# Minibinder mutations against the acetylase RimI

The target is ribosomal protein S18 acetylase RimI.

Target sequence: MEIRPPETDPEIRELIRAHGLSWREAYDNILPEPVLDAMTVDPTPEEVEGWAEGFGDDDSAVFVAVVDGTVRGFVDVRWGEENTKSFVGPDEADVKAIYVHPDWWGEGVGTALLDRGLDALPDRVEAVRLEAFADNDVGAGFYEARGFERVETDETEIAGETYPTAIYAREV

Starting minibinder: MTRLELVWFYLEYLSERLREELGEDYEDLVRFLEKNLKTFFDFFEILLIEVEDAYEKGDEEEIFRAFIPAYKYKLEYRKD

Predicted complex (target, then binder):
């Protein structure tokens, strides 16, 4: 398994597919089926280009897990006040996204991606935070096993409905 | 039109109504979307879906209302 920044348009396409399929599987009992069914899994070339352009920003890092020439998942970590939500402090970073293609869950891919994302953080970063749906038990188990603790509750709005969330934090 | 092209078209087409609702924050919303929409597709995917669905129904009021949650999401980031 190779963990590195995405290098090609096919890799970005597979990253987007893993993202959409992960949403459908992970949030199946949390979000409405119409929302999940509309998540992009077969992006257009324009969508691939858009994601690729977004990955070039300063104060962020994106890594993919590549096995047998295919992307199995990705992590997106962010820092800096202009790149993070208000629950992230000035000496903290955000795990903005971590998603693994559902066929490869439970194989250590998520752990490898997280470790690489945390290794990329600037030395001044003292802690990392993330927001997850409160009802996301699989995610909660993953984060808690990696030393994260719930430190706050919040909420988010999706398609006109409000969903409770938890803020997790870990020292780095 | 793509989902992204619809969002940009209606952001401009509805600009007077959005300015009436958001005031000076309309320009901040435009800058926020310009910076983040291509960068952070996953958190704006809902906006794209709602605009496309409302467009297919021919319902401009639903399109207008879809921008209000996008503005609320922008407020979770720090202002300039």

All structures and changes in binding described here are computed predictions, not measurements.

Design 1. Glu76Lys scores far above the start and becomes the incumbent. The start has no reliably placed complex, whereas Lys76, on binder helix 4, forms salt bridges with target Glu131 and Asp154, and its backbone hydrogen-bonds to target Ser86. A glutamate would probably be repelled by this acidic patch, so removing it may matter as much as adding lysine.

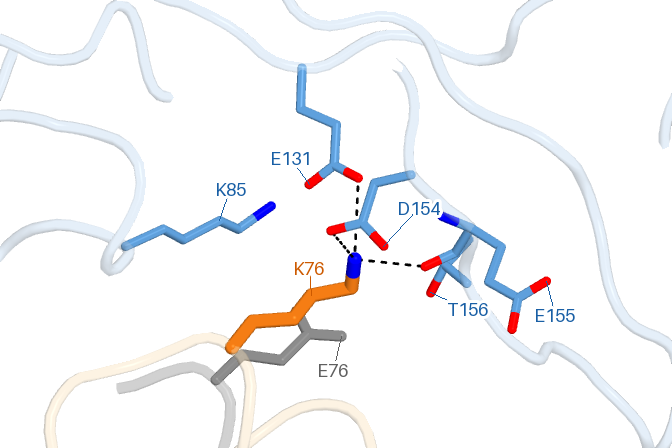
Glu76Lys, with the old side chain in gray, the new one in orange and target residues, including Lys85, Glu131 and Asp154, in blue. The close-ups each come from a single predicted structure, whose polar contacts are dashed; only those that persist from model to model count as bonds in the text.

Design 2. Phe40Asp with Pro69Ser is expected to give a stronger binder, and both are kept. Binder loop residue 40 trades packing against target Glu47 and Trp51 for a salt bridge with target Lys96. On helix 4, serine hydrogen-bonds to target Glu157, which proline only rested against. Either polar pairing could explain the gain.

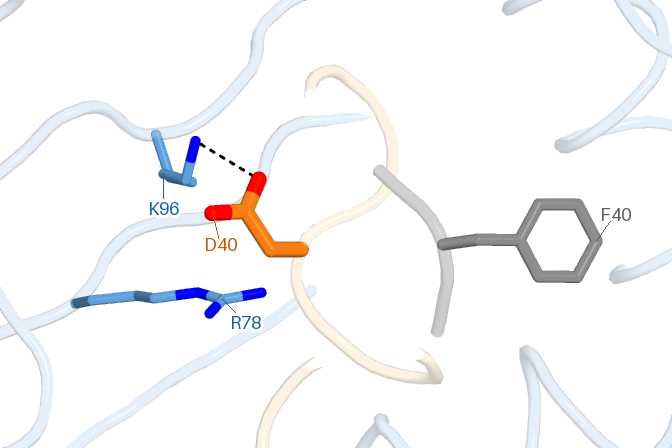
Phe40Asp near target Arg78 and Lys96, with the old binder superimposed on the new pose.

Design 3. Tyr73Glu with Lys76Ser scores below the incumbent and is dropped. Glu73 forms a salt bridge with target Lys85 in place of the tyrosine's packing. Ser76 retains the backbone bonds to target Ser86 but cannot reach the acidic patch. This design alone cannot show which helix 4 mutation is responsible.

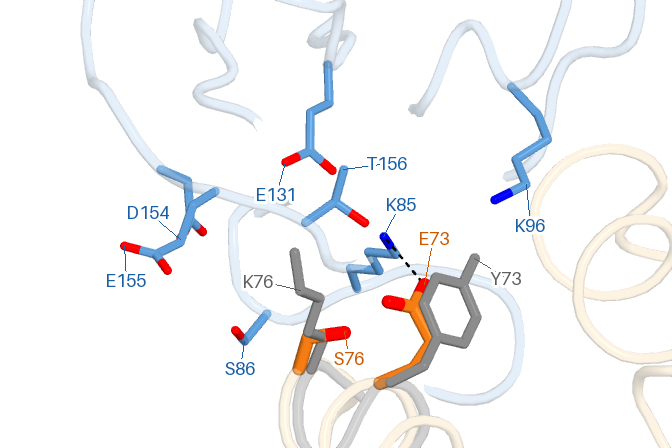
Tyr73Glu and Lys76Ser among target Lys85, Ser86, Lys96, Glu131 and Asp154.

Design 4. Arg78Ile scores about level with the incumbent, which stands. In the binder's terminal loop, arginine hydrogen-bonds to the target backbone at Glu81, Thr84 and Val88, while isoleucine only grazes target Ser86. Binder Lys79 picks up contacts with Glu81 and Thr84, which may offset the loss.

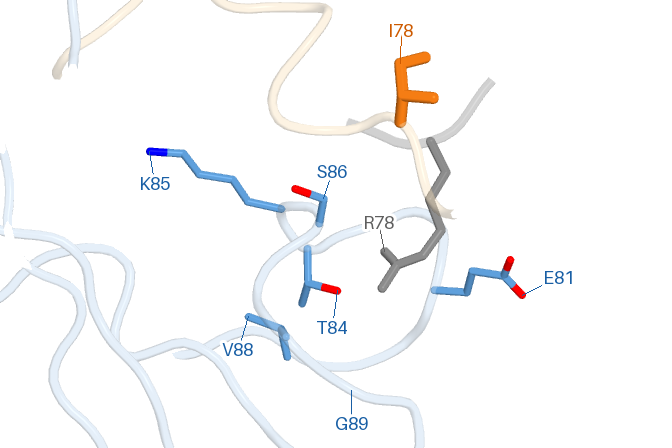
Arg78Ile beside target Glu81, Thr84, Ser86 and Val88.

Design 5. Asp53Leu scores above the incumbent and is carried forward. The aspartate, on helix 3, has no lasting contact with the target, but leucine lies against target Pro34 and Val35. Covering these nonpolar side chains probably extends the hydrophobic part of the interface.

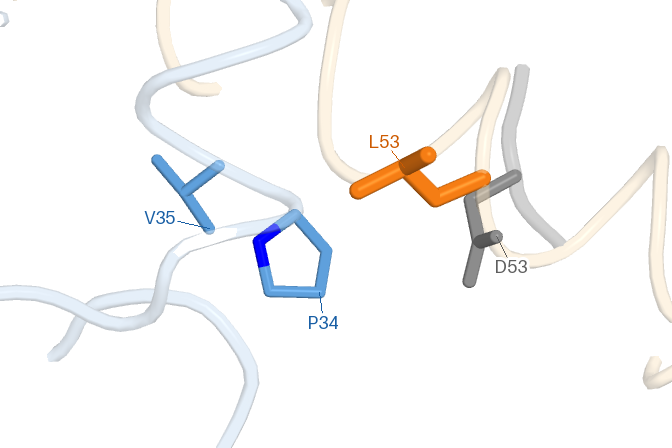
Asp53Leu with target Pro34 and Val35.

Design 6. With Phe41Met and Lys72Leu, the design is expected to be a weaker binder, and neither is kept. On helix 3, methionine preserves the phenylalanine's contacts with target Trp51 and Phe55, loses Gly54 and reaches His19 and Phe74. On helix 4, Leu72 gives up a salt bridge with target Glu157. The cost may come from the missing ring, the missing charge or both.

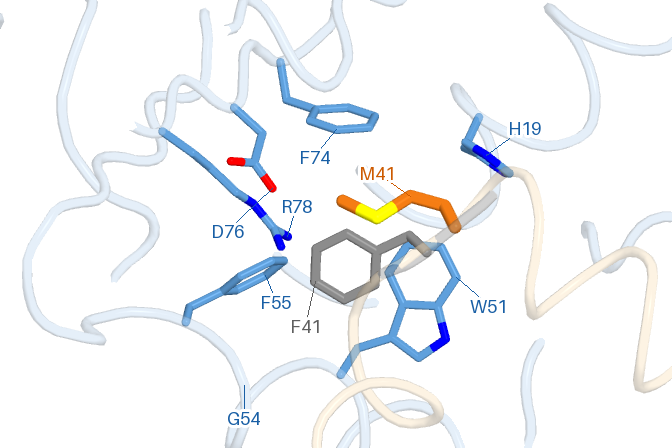
Phe41Met among target His19, Trp51, Gly54, Phe55 and Phe74.

Design 7. Ile49Lys scores far below the incumbent and is discarded. Isoleucine, on helix 3, sits against target Val35, Ala38 and Met39, of which lysine retains only Ala38. Binder Leu53 also loses its hold on target Pro34 and Val35. A charge on this nonpolar surface appears to disturb the neighbouring helical turn too, and a new salt bridge from binder Arg3 to target Glu47 does not compensate.

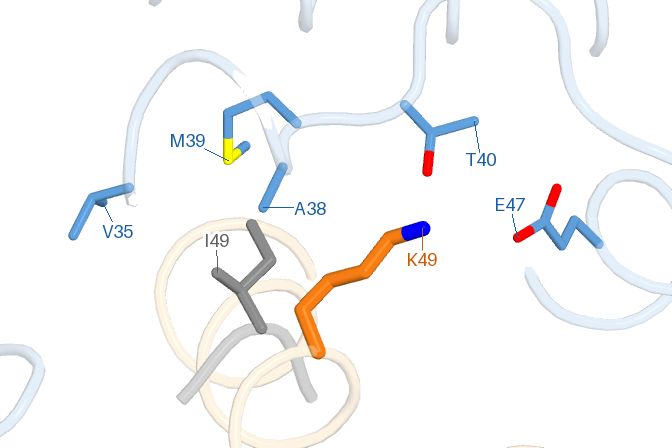
Ile49Lys facing target Val35, Ala38 and Met39.

Design 8. Phe44Met, Ile49Val, Ser69Arg and Lys76Ser together score above the incumbent, and all are adopted. Met44 reaches target Trp51, where phenylalanine had no stable contact, and binder Glu45 now packs against target His19 and Trp51. Val49 keeps target Val35 and Ala38 but not Met39. Arg69 touches target Ala159 and forms a salt bridge with Glu157 as binder Lys72 loses its own. Ser76 retains only the backbone bonds to target Ser86. No single mutation can take the credit, but the Lys76 salt bridges appear dispensable here.

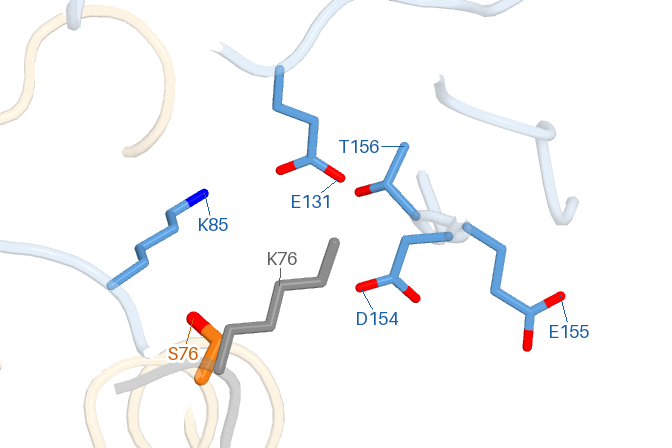
Lys76Ser near target Lys85, Glu131 and Asp154.

Design 9. Lys35His with Asp42Phe is expected to make a much weaker binder, so the incumbent stays. On helix 2, His35 loses the lysine's hydrogen bond to target Asn83. On helix 3, Asp42 hydrogen-bonds to target His19, Trp23 and Tyr99, whereas phenylalanine merely leans on Trp23. Leaving those polar groups without their partner is a plausible cause, although the mutations are not tested separately.

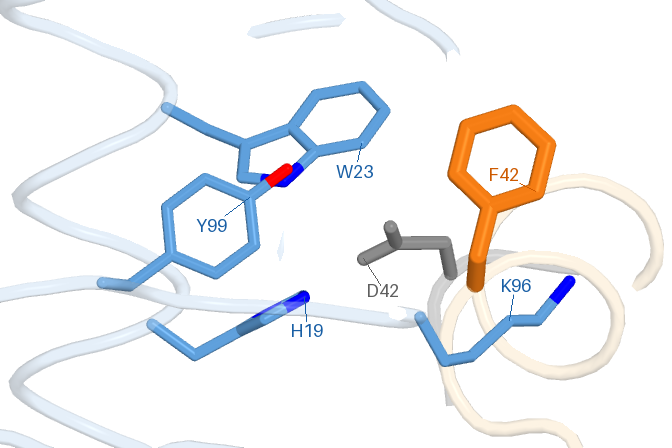
Asp42Phe with target His19, Trp23, Lys96 and Tyr99.

Design 10. Met44Arg leaves predicted binding about the same and is not adopted. The side chain shifts from target Trp51 to Gly50, and binder Lys38 gains a backbone hydrogen bond with target Gly54, while binder Arg3 and Lys79 lose polar contacts. Methionine's contact with Trp51 therefore seems replaceable.

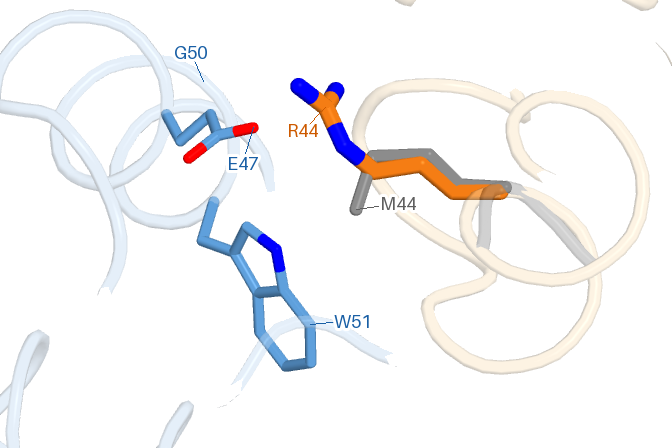
Met44Arg beside target Glu47, Gly50 and Trp51.

Design 11. Thr39Ile, Val49Ile, Glu50Ala and Arg69Ala together score on a par with the incumbent, which is retained. Ile39 makes the same contacts as threonine with target Gly54 and Arg78, and Ile49 regains target Met39. Ala50 and Ala69 still rest against target Ala159 and Glu157, respectively, but lose their polar bonds to them. Either those bonds contribute little or the added packing balances their loss.

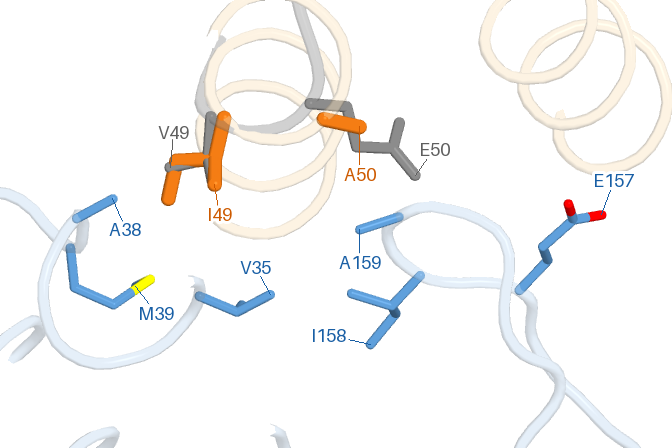
Val49Ile and Glu50Ala with target Val35, Ala38, Met39 and Ala159.

Design 12. Met44Arg with Ser76Lys is expected to bind about as well as the incumbent and does not replace it. Arg44 again moves to target Gly50, and Lys76 recovers its salt bridges with target Glu131 and Asp154. Because Met44Arg alone is neutral, lysine seems to offer little over serine. This suggests that design 1 benefits mainly from losing glutamate, and that Tyr73Glu is the likelier liability in design 3.

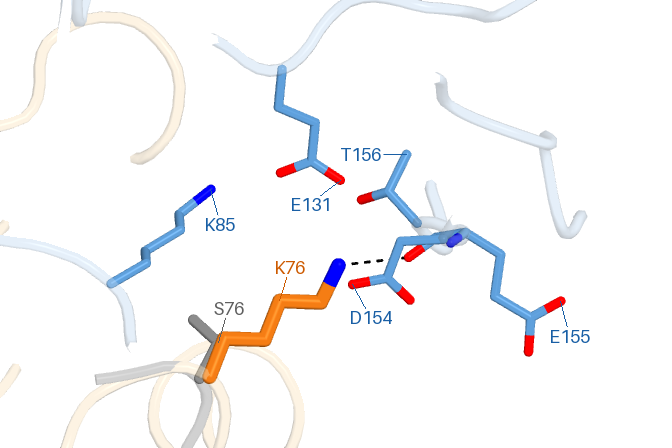
Ser76Lys near target Lys85, Glu131, Asp154 and Glu155.

Design 13. Asp40Pro with Phe41Gln scores far below the incumbent, and both are dropped. Pro40 touches target Trp51 but forfeits the salt bridge to Lys96. Gln41 keeps target Trp51 and hydrogen-bonds to Asp76, yet loses Gly54 and Phe55. Binder Thr39 also loses its backbone bond to target Arg78. Proline may reshape the loop, and polar glutamine may be a poor match for the aromatic surface.

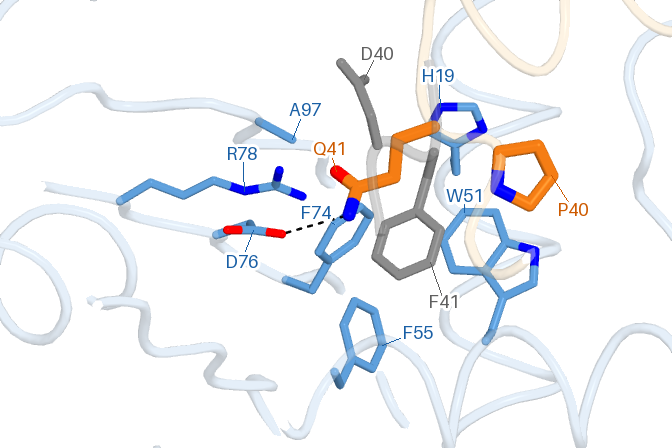
Asp40Pro and Phe41Gln among target Trp51, Phe55, Asp76 and Arg78.

Design 14. Glu50Tyr is expected to yield a much weaker binder and is rejected. Tyrosine still contacts target Ala159 but lacks the glutamate's hydrogen bond to its backbone. Binder Val49 separates from target Val35, and binder Leu53 from both Pro34 and Val35. The bulky ring may push this end of helix 3 off its hydrophobic patch.

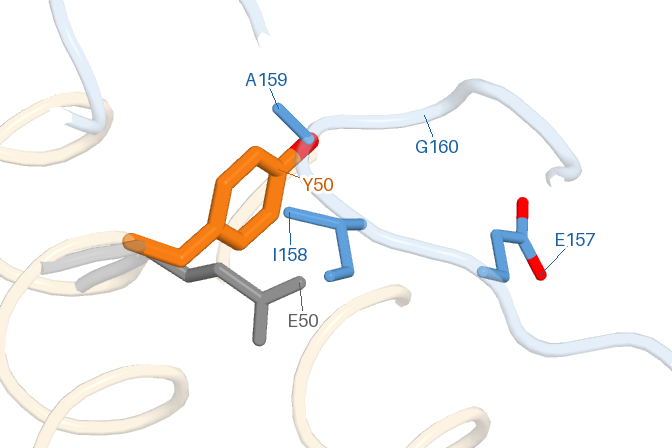
Glu50Tyr beside target Glu157, Ile158, Ala159 and Gly160.

Design 15. Glu50Ser scores below the incumbent and is not kept. Serine loses the hydrogen bond and only brushes target Ala159, while the salt bridges from binder Arg3 and Arg69 to target Glu47 and Glu157 disappear. Alanine also lacks the hydrogen bond yet is tolerated in design 11, so lost packing may matter more, although the accompanying mutations there blur the comparison.

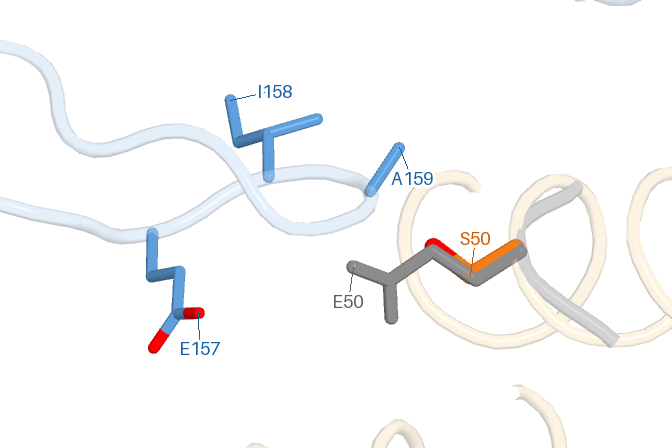
Glu50Ser beside target Glu157, Ile158 and Ala159.

Design 8 is the best overall, scoring far above the start with a confidently predicted interface. It differs from the start by Phe40Asp, Phe44Met, Ile49Val, Asp53Leu, Pro69Arg and Glu76Ser.

Final sequence: MTRLELVWFYLEYLSERLREELGEDYEDLVRFLEKNLKTDFDFMEILLVEVELAYEKGDEEEIFRAFIRAYKYKLSYRKD

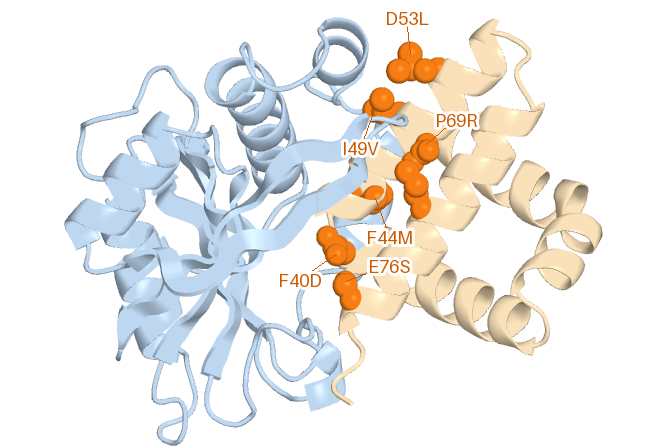
The final complex, with the target in pale blue, the binder in pale orange and side chains that differ from the start as orange spheres.

The predictions favor a binder whose helix 3 matches both the nonpolar and the polar surfaces of RimI. Binder Phe41 covers target Trp51 and Phe55, while valine or isoleucine at 49 and leucine at 53 cover the patch around target Val35. Binder Asp40 pairs with target Lys96, and Asp42 hydrogen-bonds to target His19, Trp23 and Tyr99, though the evidence for positions 40 to 42 comes from paired mutations. Position 50 favors a side chain that rests on target Ala159 without crowding it, namely glutamate or possibly alanine.

On helix 4, the favored arrangement places binder Tyr73 against target Lys85 and serine or lysine at 76, whose backbone bonds to target Ser86. Binder positions 44 and 78, and probably 39 and 69, are more tolerant. The predictions argue most clearly against glutamate at 76, lysine at 49, and tyrosine or serine at 50. They also disfavor combinations that strip the acids from 40 or 42 or the aromatic rings from 41 or 73.